Nanobody mutations at a nucleotidyl transferase domain

The site on this polymerase nucleotidyl transferase domain-containing protein from Chloroflexota poses a mixed chemical problem. It offers a β-strand edge, hydrophobic side chains from that strand and nearby helices, and a scattering of arginines. A binder has to satisfy backbone hydrogen bonds and cover nonpolar surface while lying close to positive charge. All structures and binding effects described here come from computation, with nothing measured.

Target sequence: MTALATETQLQALRERMRREQARAAKRAAEARAYLPEIVRILVARYGATRVVLFGSLARGDFDEDSDIDIAADNLAGVRLYRAMGELSRNAPCWVDLKPLDELPPAFCARVQDE

Starting nanobody (VHH): EVQLQASGGGLVQAGGSLRLSCAASGSTSSPEEMAWYRQSPGKERELVAKSYAGSINPADSVKGRFTISNDAAKNTVDLQMNSLKPEDTAVYYCNAADYYEIGGFLVINIVWGQGTQVTVSS

Numbering runs sequentially along each chain and follows no antibody scheme. In the starting model, the nanobody's CDR3 lies along the target strand, with the backbones of L106, I108 and I110 hydrogen-bonding to target L53, V51 and T49, respectively. Nanobody I102, F105 and V107 gather around target F107. From the framework, Y37, L47 and W112 rest on a target helix, and E44 forms a salt bridge with target R45. Every mutation is in the nanobody, in CDR3 unless stated otherwise, and the starting design serves as the current lead until a mutant improves on it.

1. With I102→L and I110→L, the mutant is expected to be a weaker binder than the starting design. The pose shifts: residue 110 gives up target V43 and its backbone bond to T49, settling against P36, V39 and R40 instead. Residue 102 loses target E114, and nanobody V107 loses its packing. New framework hydrogen bonds apparently do not compensate, though either leucine could be responsible for the move.

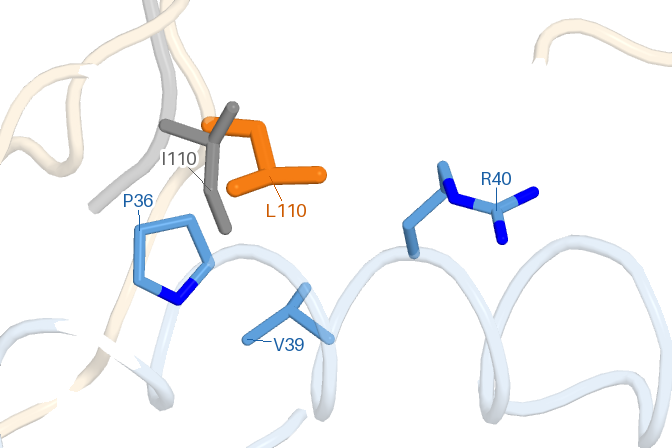
I110→L near target P36, V39 and R40, with the old binder laid onto the new pose, the old side chain in gray, the new one in orange and target residues in blue. Only one of the repeated predictions is pictured each time, with dashes for its possible hydrogen bonds; only those that persist from model to model count as bonds in the text.

2. V107→T is expected to weaken binding. The valine sits against target R50, V52 and F107, whereas the mutant has no reliable docked position. Threonine has nearly the same shape, so the likely cost is putting a hydroxyl where a methyl met a largely nonpolar surface.

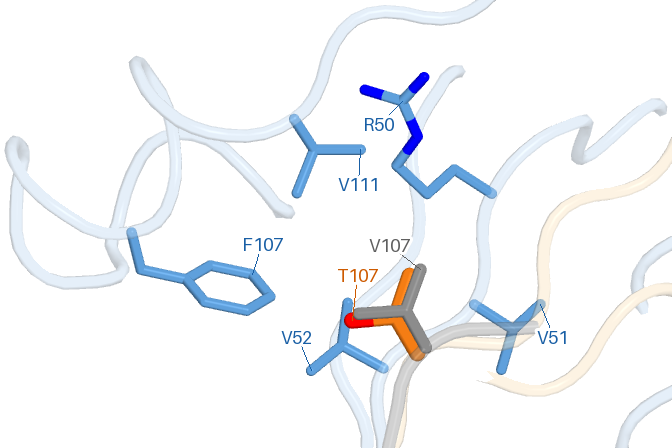
V107→T with target R50, V52 and F107.

3. The pair G104→T and F105→K leaves predicted binding about the same, and the current lead stays. Glycine only grazes target A58, while threonine reaches R59. Lysine keeps the phenylalanine's contacts with target V52, F54 and F107, presumably through its methylenes, but loses target L103. Nanobody I102 and V107 also lose some packing. A gain at one position could be hiding a loss at the other.

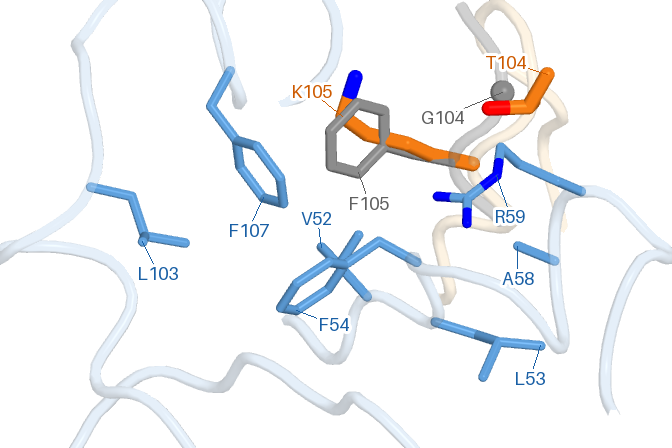
F105→K and G104→T with target V52, F54, R59 and F107.

4. G104→D is expected to make a stronger binder. Where glycine offered almost no contact, aspartate lies against target R59. The model shows no salt bridge, but a negative charge beside an arginine plausibly helps. This mutant becomes the current lead.

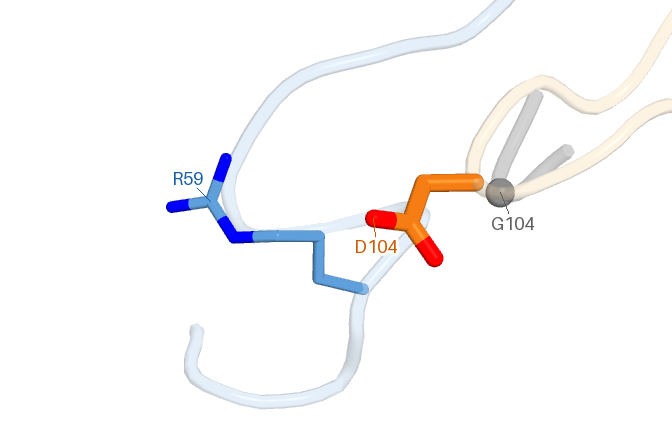
G104→D beside target R59.

5. A weaker binder is expected from D104→V with L106→V. Residue 104 still touches target R59, and residue 106 keeps both its packing and its backbone bond with target L53. The contacts therefore explain little; the lost charge or the shorter side chain at 106 could account for the decline.

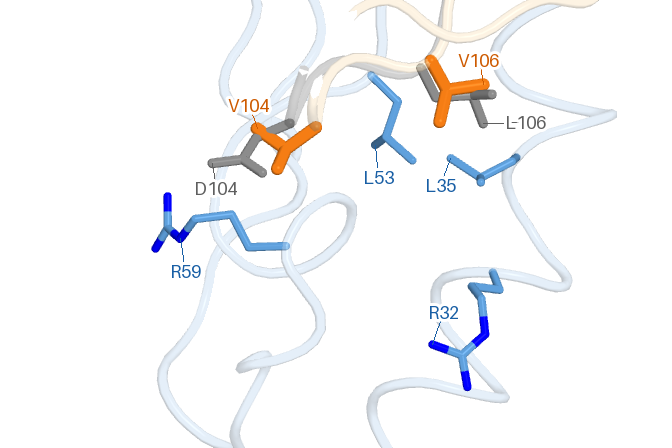
L106→V and D104→V with target L53 and R59.

6. N109→D together with I110→S gives what is expected to be a stronger binder. At 109, a hydrogen bond to target R50 becomes a salt bridge, and nanobody Y100 gains a hydrogen bond to the same arginine. Serine retains the backbone bond to target T49 and the contact with V43, although framework L47 leaves target R40. Charge pairing is an attractive explanation, but the smaller residue at 110 may also contribute. Both mutations enter the current lead.

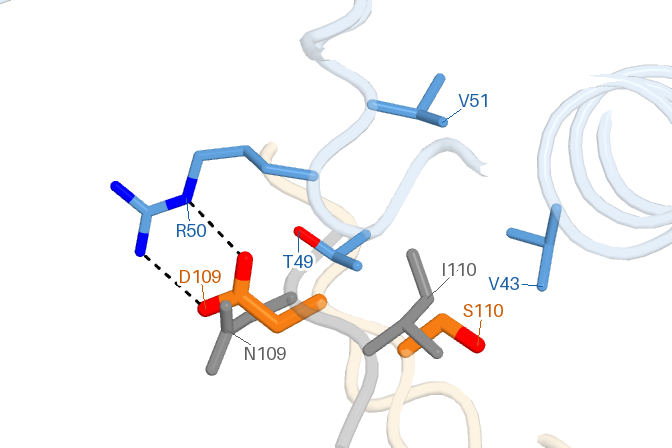
I110→S and N109→D with target V43, T49 and R50.

7. Combining G103→L and L106→P is expected to produce a far weaker binder. No dependable pose emerges. In the current lead, G103 just brushes target R110 and L106 pairs with target L53. Proline lacks an amide hydrogen and could disrupt that pairing, while leucine may deny the loop a conformation open to glycine.

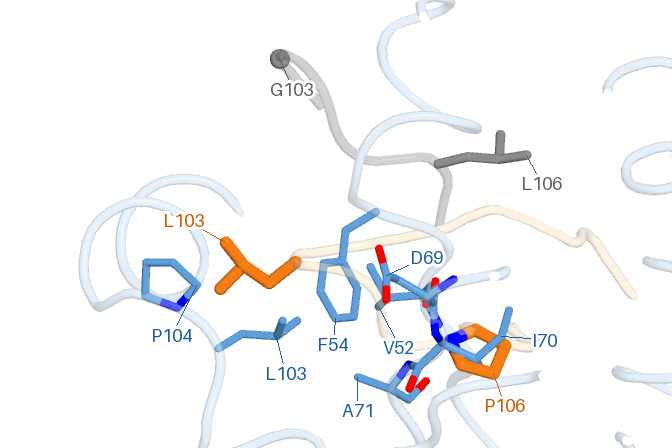
L106→P and G103→L near target V52, F54 and L103, with the mutant laid onto the earlier design's pose.

8. The mutant carrying A97→Q and Y99→H is expected to be a stronger binder. Glutamine comes just within reach of target V39 and V43, where alanine had no lasting contact, and histidine gives up the tyrosine's glancing contact with target P36 and V39. Such marginal differences do not explain the gain. Both mutations are carried forward in the current lead.

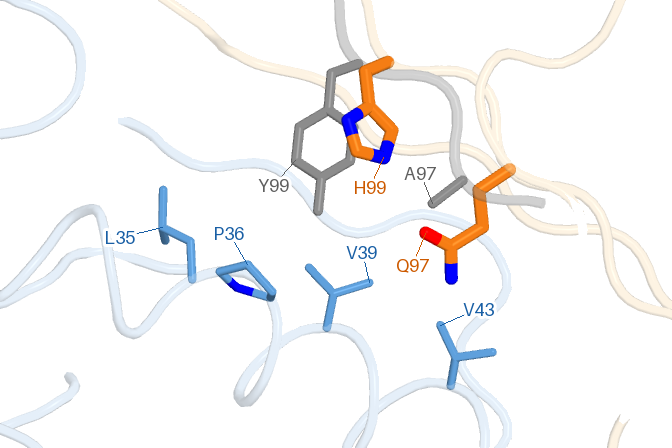
Y99→H and A97→Q near target P36, V39 and V43.

9. Y100→A plus I102→R makes no appreciable difference to expected binding, so neither is kept. Alanine forfeits the hydrogen bond to target R50. Arginine trades target R110 and E114 for D113 and hydrogen-bonds to the backbone of V111, but also brings its charge close to R50. Nanobody D104 gains a salt bridge with target R110, while V107 and S110 lose some packing. The gains and losses seem to cancel.

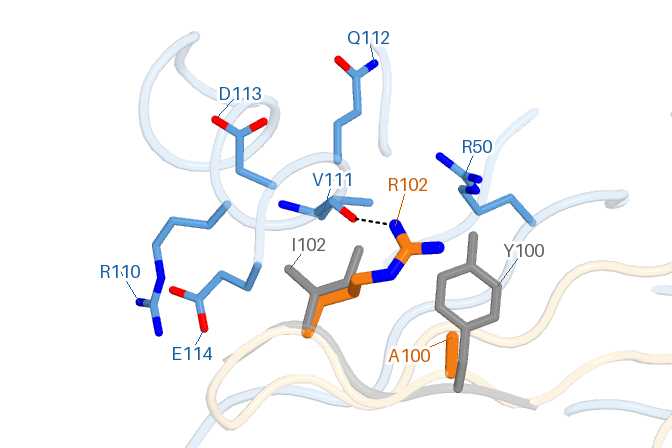
I102→R and Y100→A with target R50, V111 and D113.

10. Making F105→H and S110→I is expected to give a weaker binder. Histidine meets target V52, F54 and F107 as phenylalanine does, and isoleucine keeps the serine's contacts with target V43 and T49. Nanobody I102 exchanges target R110 for F107. A more polar ring on a hydrophobic patch, or the restored bulk at 110, might be the cost, but the contacts cannot distinguish them.

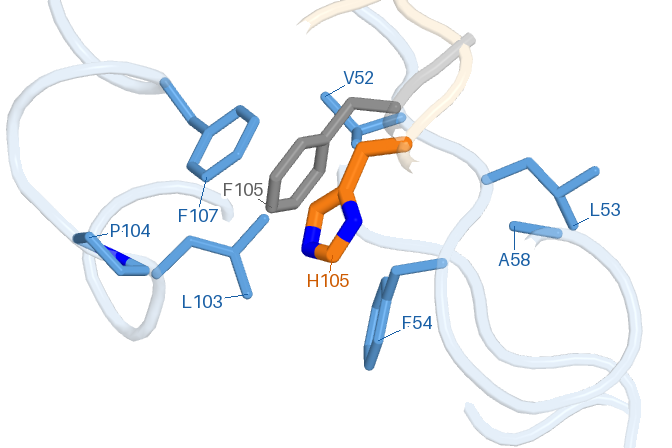
F105→H with target V52, F54 and F107.

11. With Y100→F and L106→Q, binding is again expected to be weaker. Removing the hydroxyl removes the hydrogen bond to target R50, while glutamine preserves the pairing and packing with target L53. Since mutant 9 loses the same bond without a net penalty, suspicion leans toward the polar side chain at 106, though it is never tested alone.

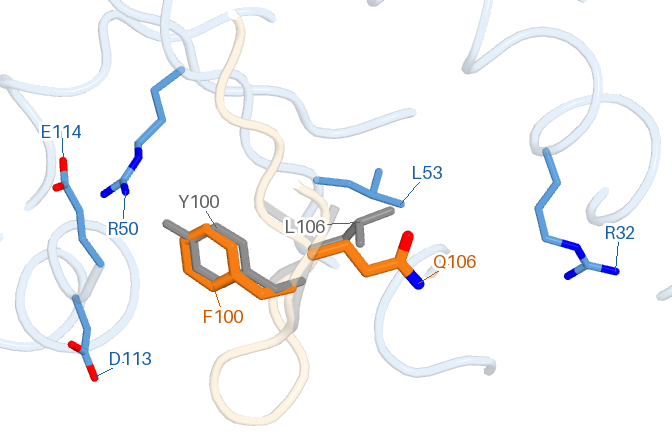
L106→Q and Y100→F with target R50 and L53.

12. D104→P and S110→W together are expected to make a much weaker binder. The mutant cannot be placed on the target with confidence. Proline removes the charge beside target R59 and constrains the loop, and tryptophan may be too large for the serine's place against target V43 and T49. Either could suffice.

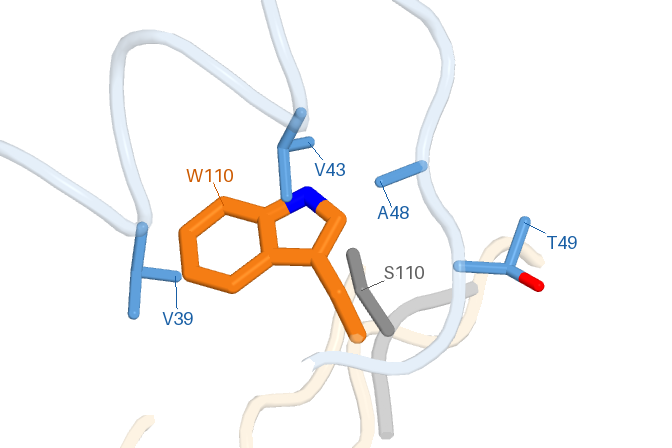
S110→W near target V39, V43 and T49.

13. For G103→T with D109→G, the expectation is a far weaker binder. The salt bridge to target R50 disappears, leaving glycine in only faint contact with T49 and R50, and threonine loses the light touch on target R110. Nanobody Y100 and V107 pick up target E114 and V111, respectively. The missing ion pair is the obvious suspect, but both mutations also alter backbone flexibility.

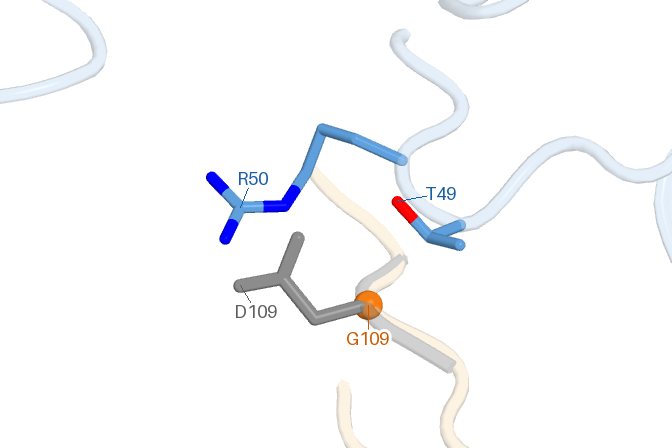
D109→G beside target T49 and R50.

14. E33→I, in CDR1, is expected to yield a weaker binder. Neither side chain makes a persistent contact with the target, so the interface offers no direct explanation. Losing a negative charge opposite an arginine-rich site is one possibility.

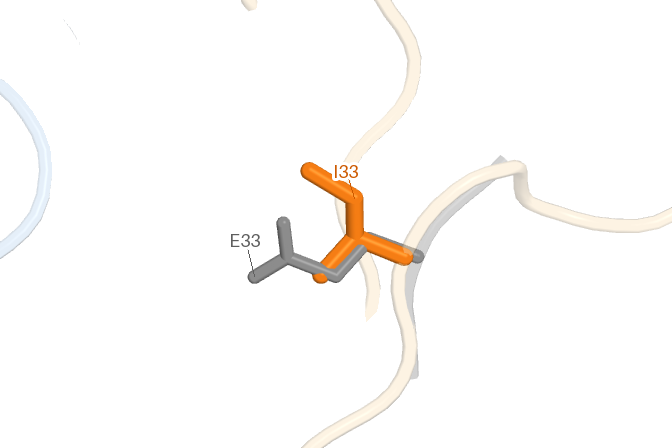
E33→I, with no target residue close enough to be drawn.

15. S110→H alone is expected to make the nanobody a much weaker binder. Histidine keeps the backbone bond to target T49 and the packing on T49 and V43, and even adds V39. More contact need not mean a better fit: the ring probably crowds this spot or buries polar atoms unfavorably. Crowding would also agree with serine faring better than the larger residues in mutants 6, 10 and 12.

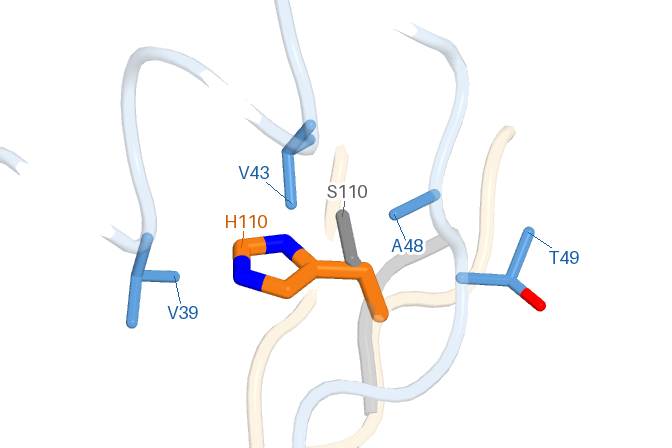
S110→H with target V39, V43 and T49.

16. I102→R by itself is expected to bind about as well as the current lead and is not adopted. Arginine stays on target V111, leaves R110 and E114, and packs against D113 while hydrogen-bonding to its backbone. As in mutant 9, nanobody D104 and F105 gain contacts with target R110 as V107 and S110 lose packing. The similar outcomes suggest that nanobody Y100 is dispensable, at least alongside this arginine.

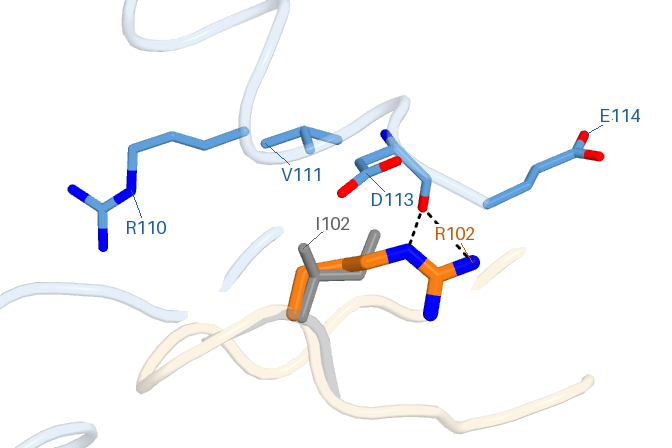
I102→R with target R110, V111, D113 and E114.

17. A much weaker binder is expected when N95→D accompanies F105→Y. Residue 95 only skims target V43 in either form. Tyrosine keeps target V52, F54 and F107 and adds L103, while nanobody I108 gains target L35. These contacts do not account for the drop, although burying either the new hydroxyl or the new carboxylate could be costly.

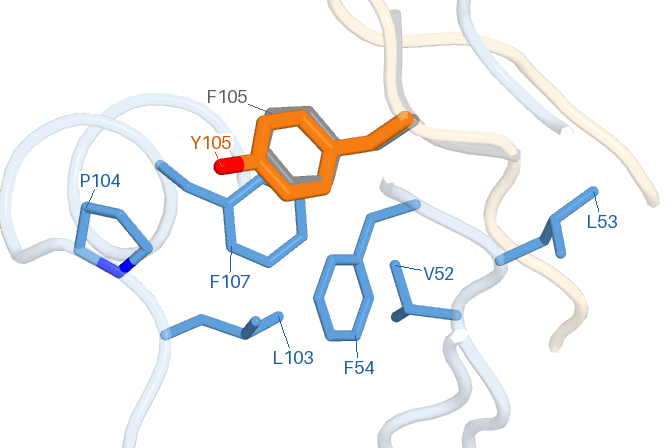
F105→Y with target V52, F54, L103 and F107.

18. V107→I with I108→K is expected to be a far weaker binder. Residue 107 keeps target R50, V52 and F107, and residue 108 keeps target V39 and the backbone bond to V51; only framework Y37 loses its contact, with target A44. Lysine plausibly suffers from carrying a charge into a hydrophobic position, but the extra bulk at 107 cannot be excluded.

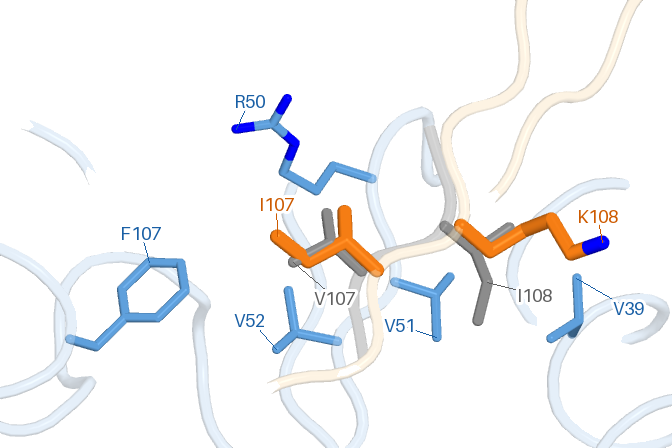
V107→I and I108→K with target V39, V51, V52 and F107.

The best design overall is mutant 8, which carries A97→Q, Y99→H, G104→D, N109→D and I110→S. It is expected to be a far stronger binder than the starting nanobody, and its modelled interface is moderately confident.

Final sequence: EVQLQASGGGLVQAGGSLRLSCAASGSTSSPEEMAWYRQSPGKERELVAKSYAGSINPADSVKGRFTISNDAAKNTVDLQMNSLKPEDTAVYYCNAQDHYEIGDFLVIDSVWGQGTQVTVSS

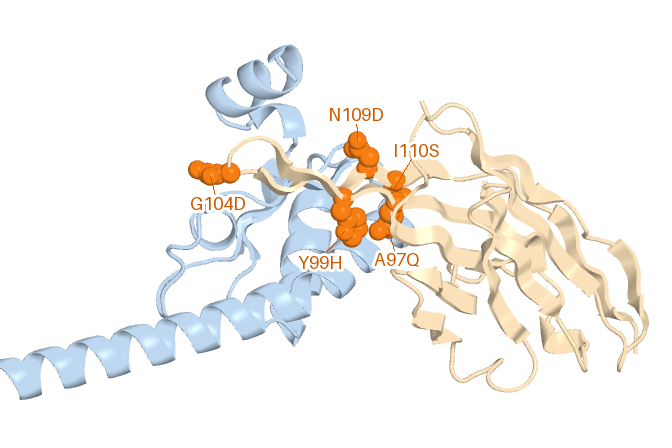
The whole final complex, with the target in pale blue, the nanobody in pale orange and side chains that differ from the start as orange spheres.

For this target, the predictions favor a CDR3 that pairs through residues 106, 108 and 110 with the backbone of target L53, V51 and T49, supported by framework Y37, E44 and W112 on the neighboring helix. They favor nonpolar side chains along that strand, most clearly valine at 107 against target V52 and F107. The case for F105, L106 and I108 rests on paired mutations, and lysine at 105 is tolerated in one pairing. Acidic residues suit the target's arginines: aspartate at 104 beside R59 helps by itself, and aspartate at 109 appears to help by pairing with R50. Nanobody position 110 seems best kept small, whereas 102 accepts either isoleucine or arginine. The predictions argue against a hydroxyl at 107 and a bulky ring at 110, and less directly against lysine at 108, proline at 104 or 106, and replacing the glycine at 103.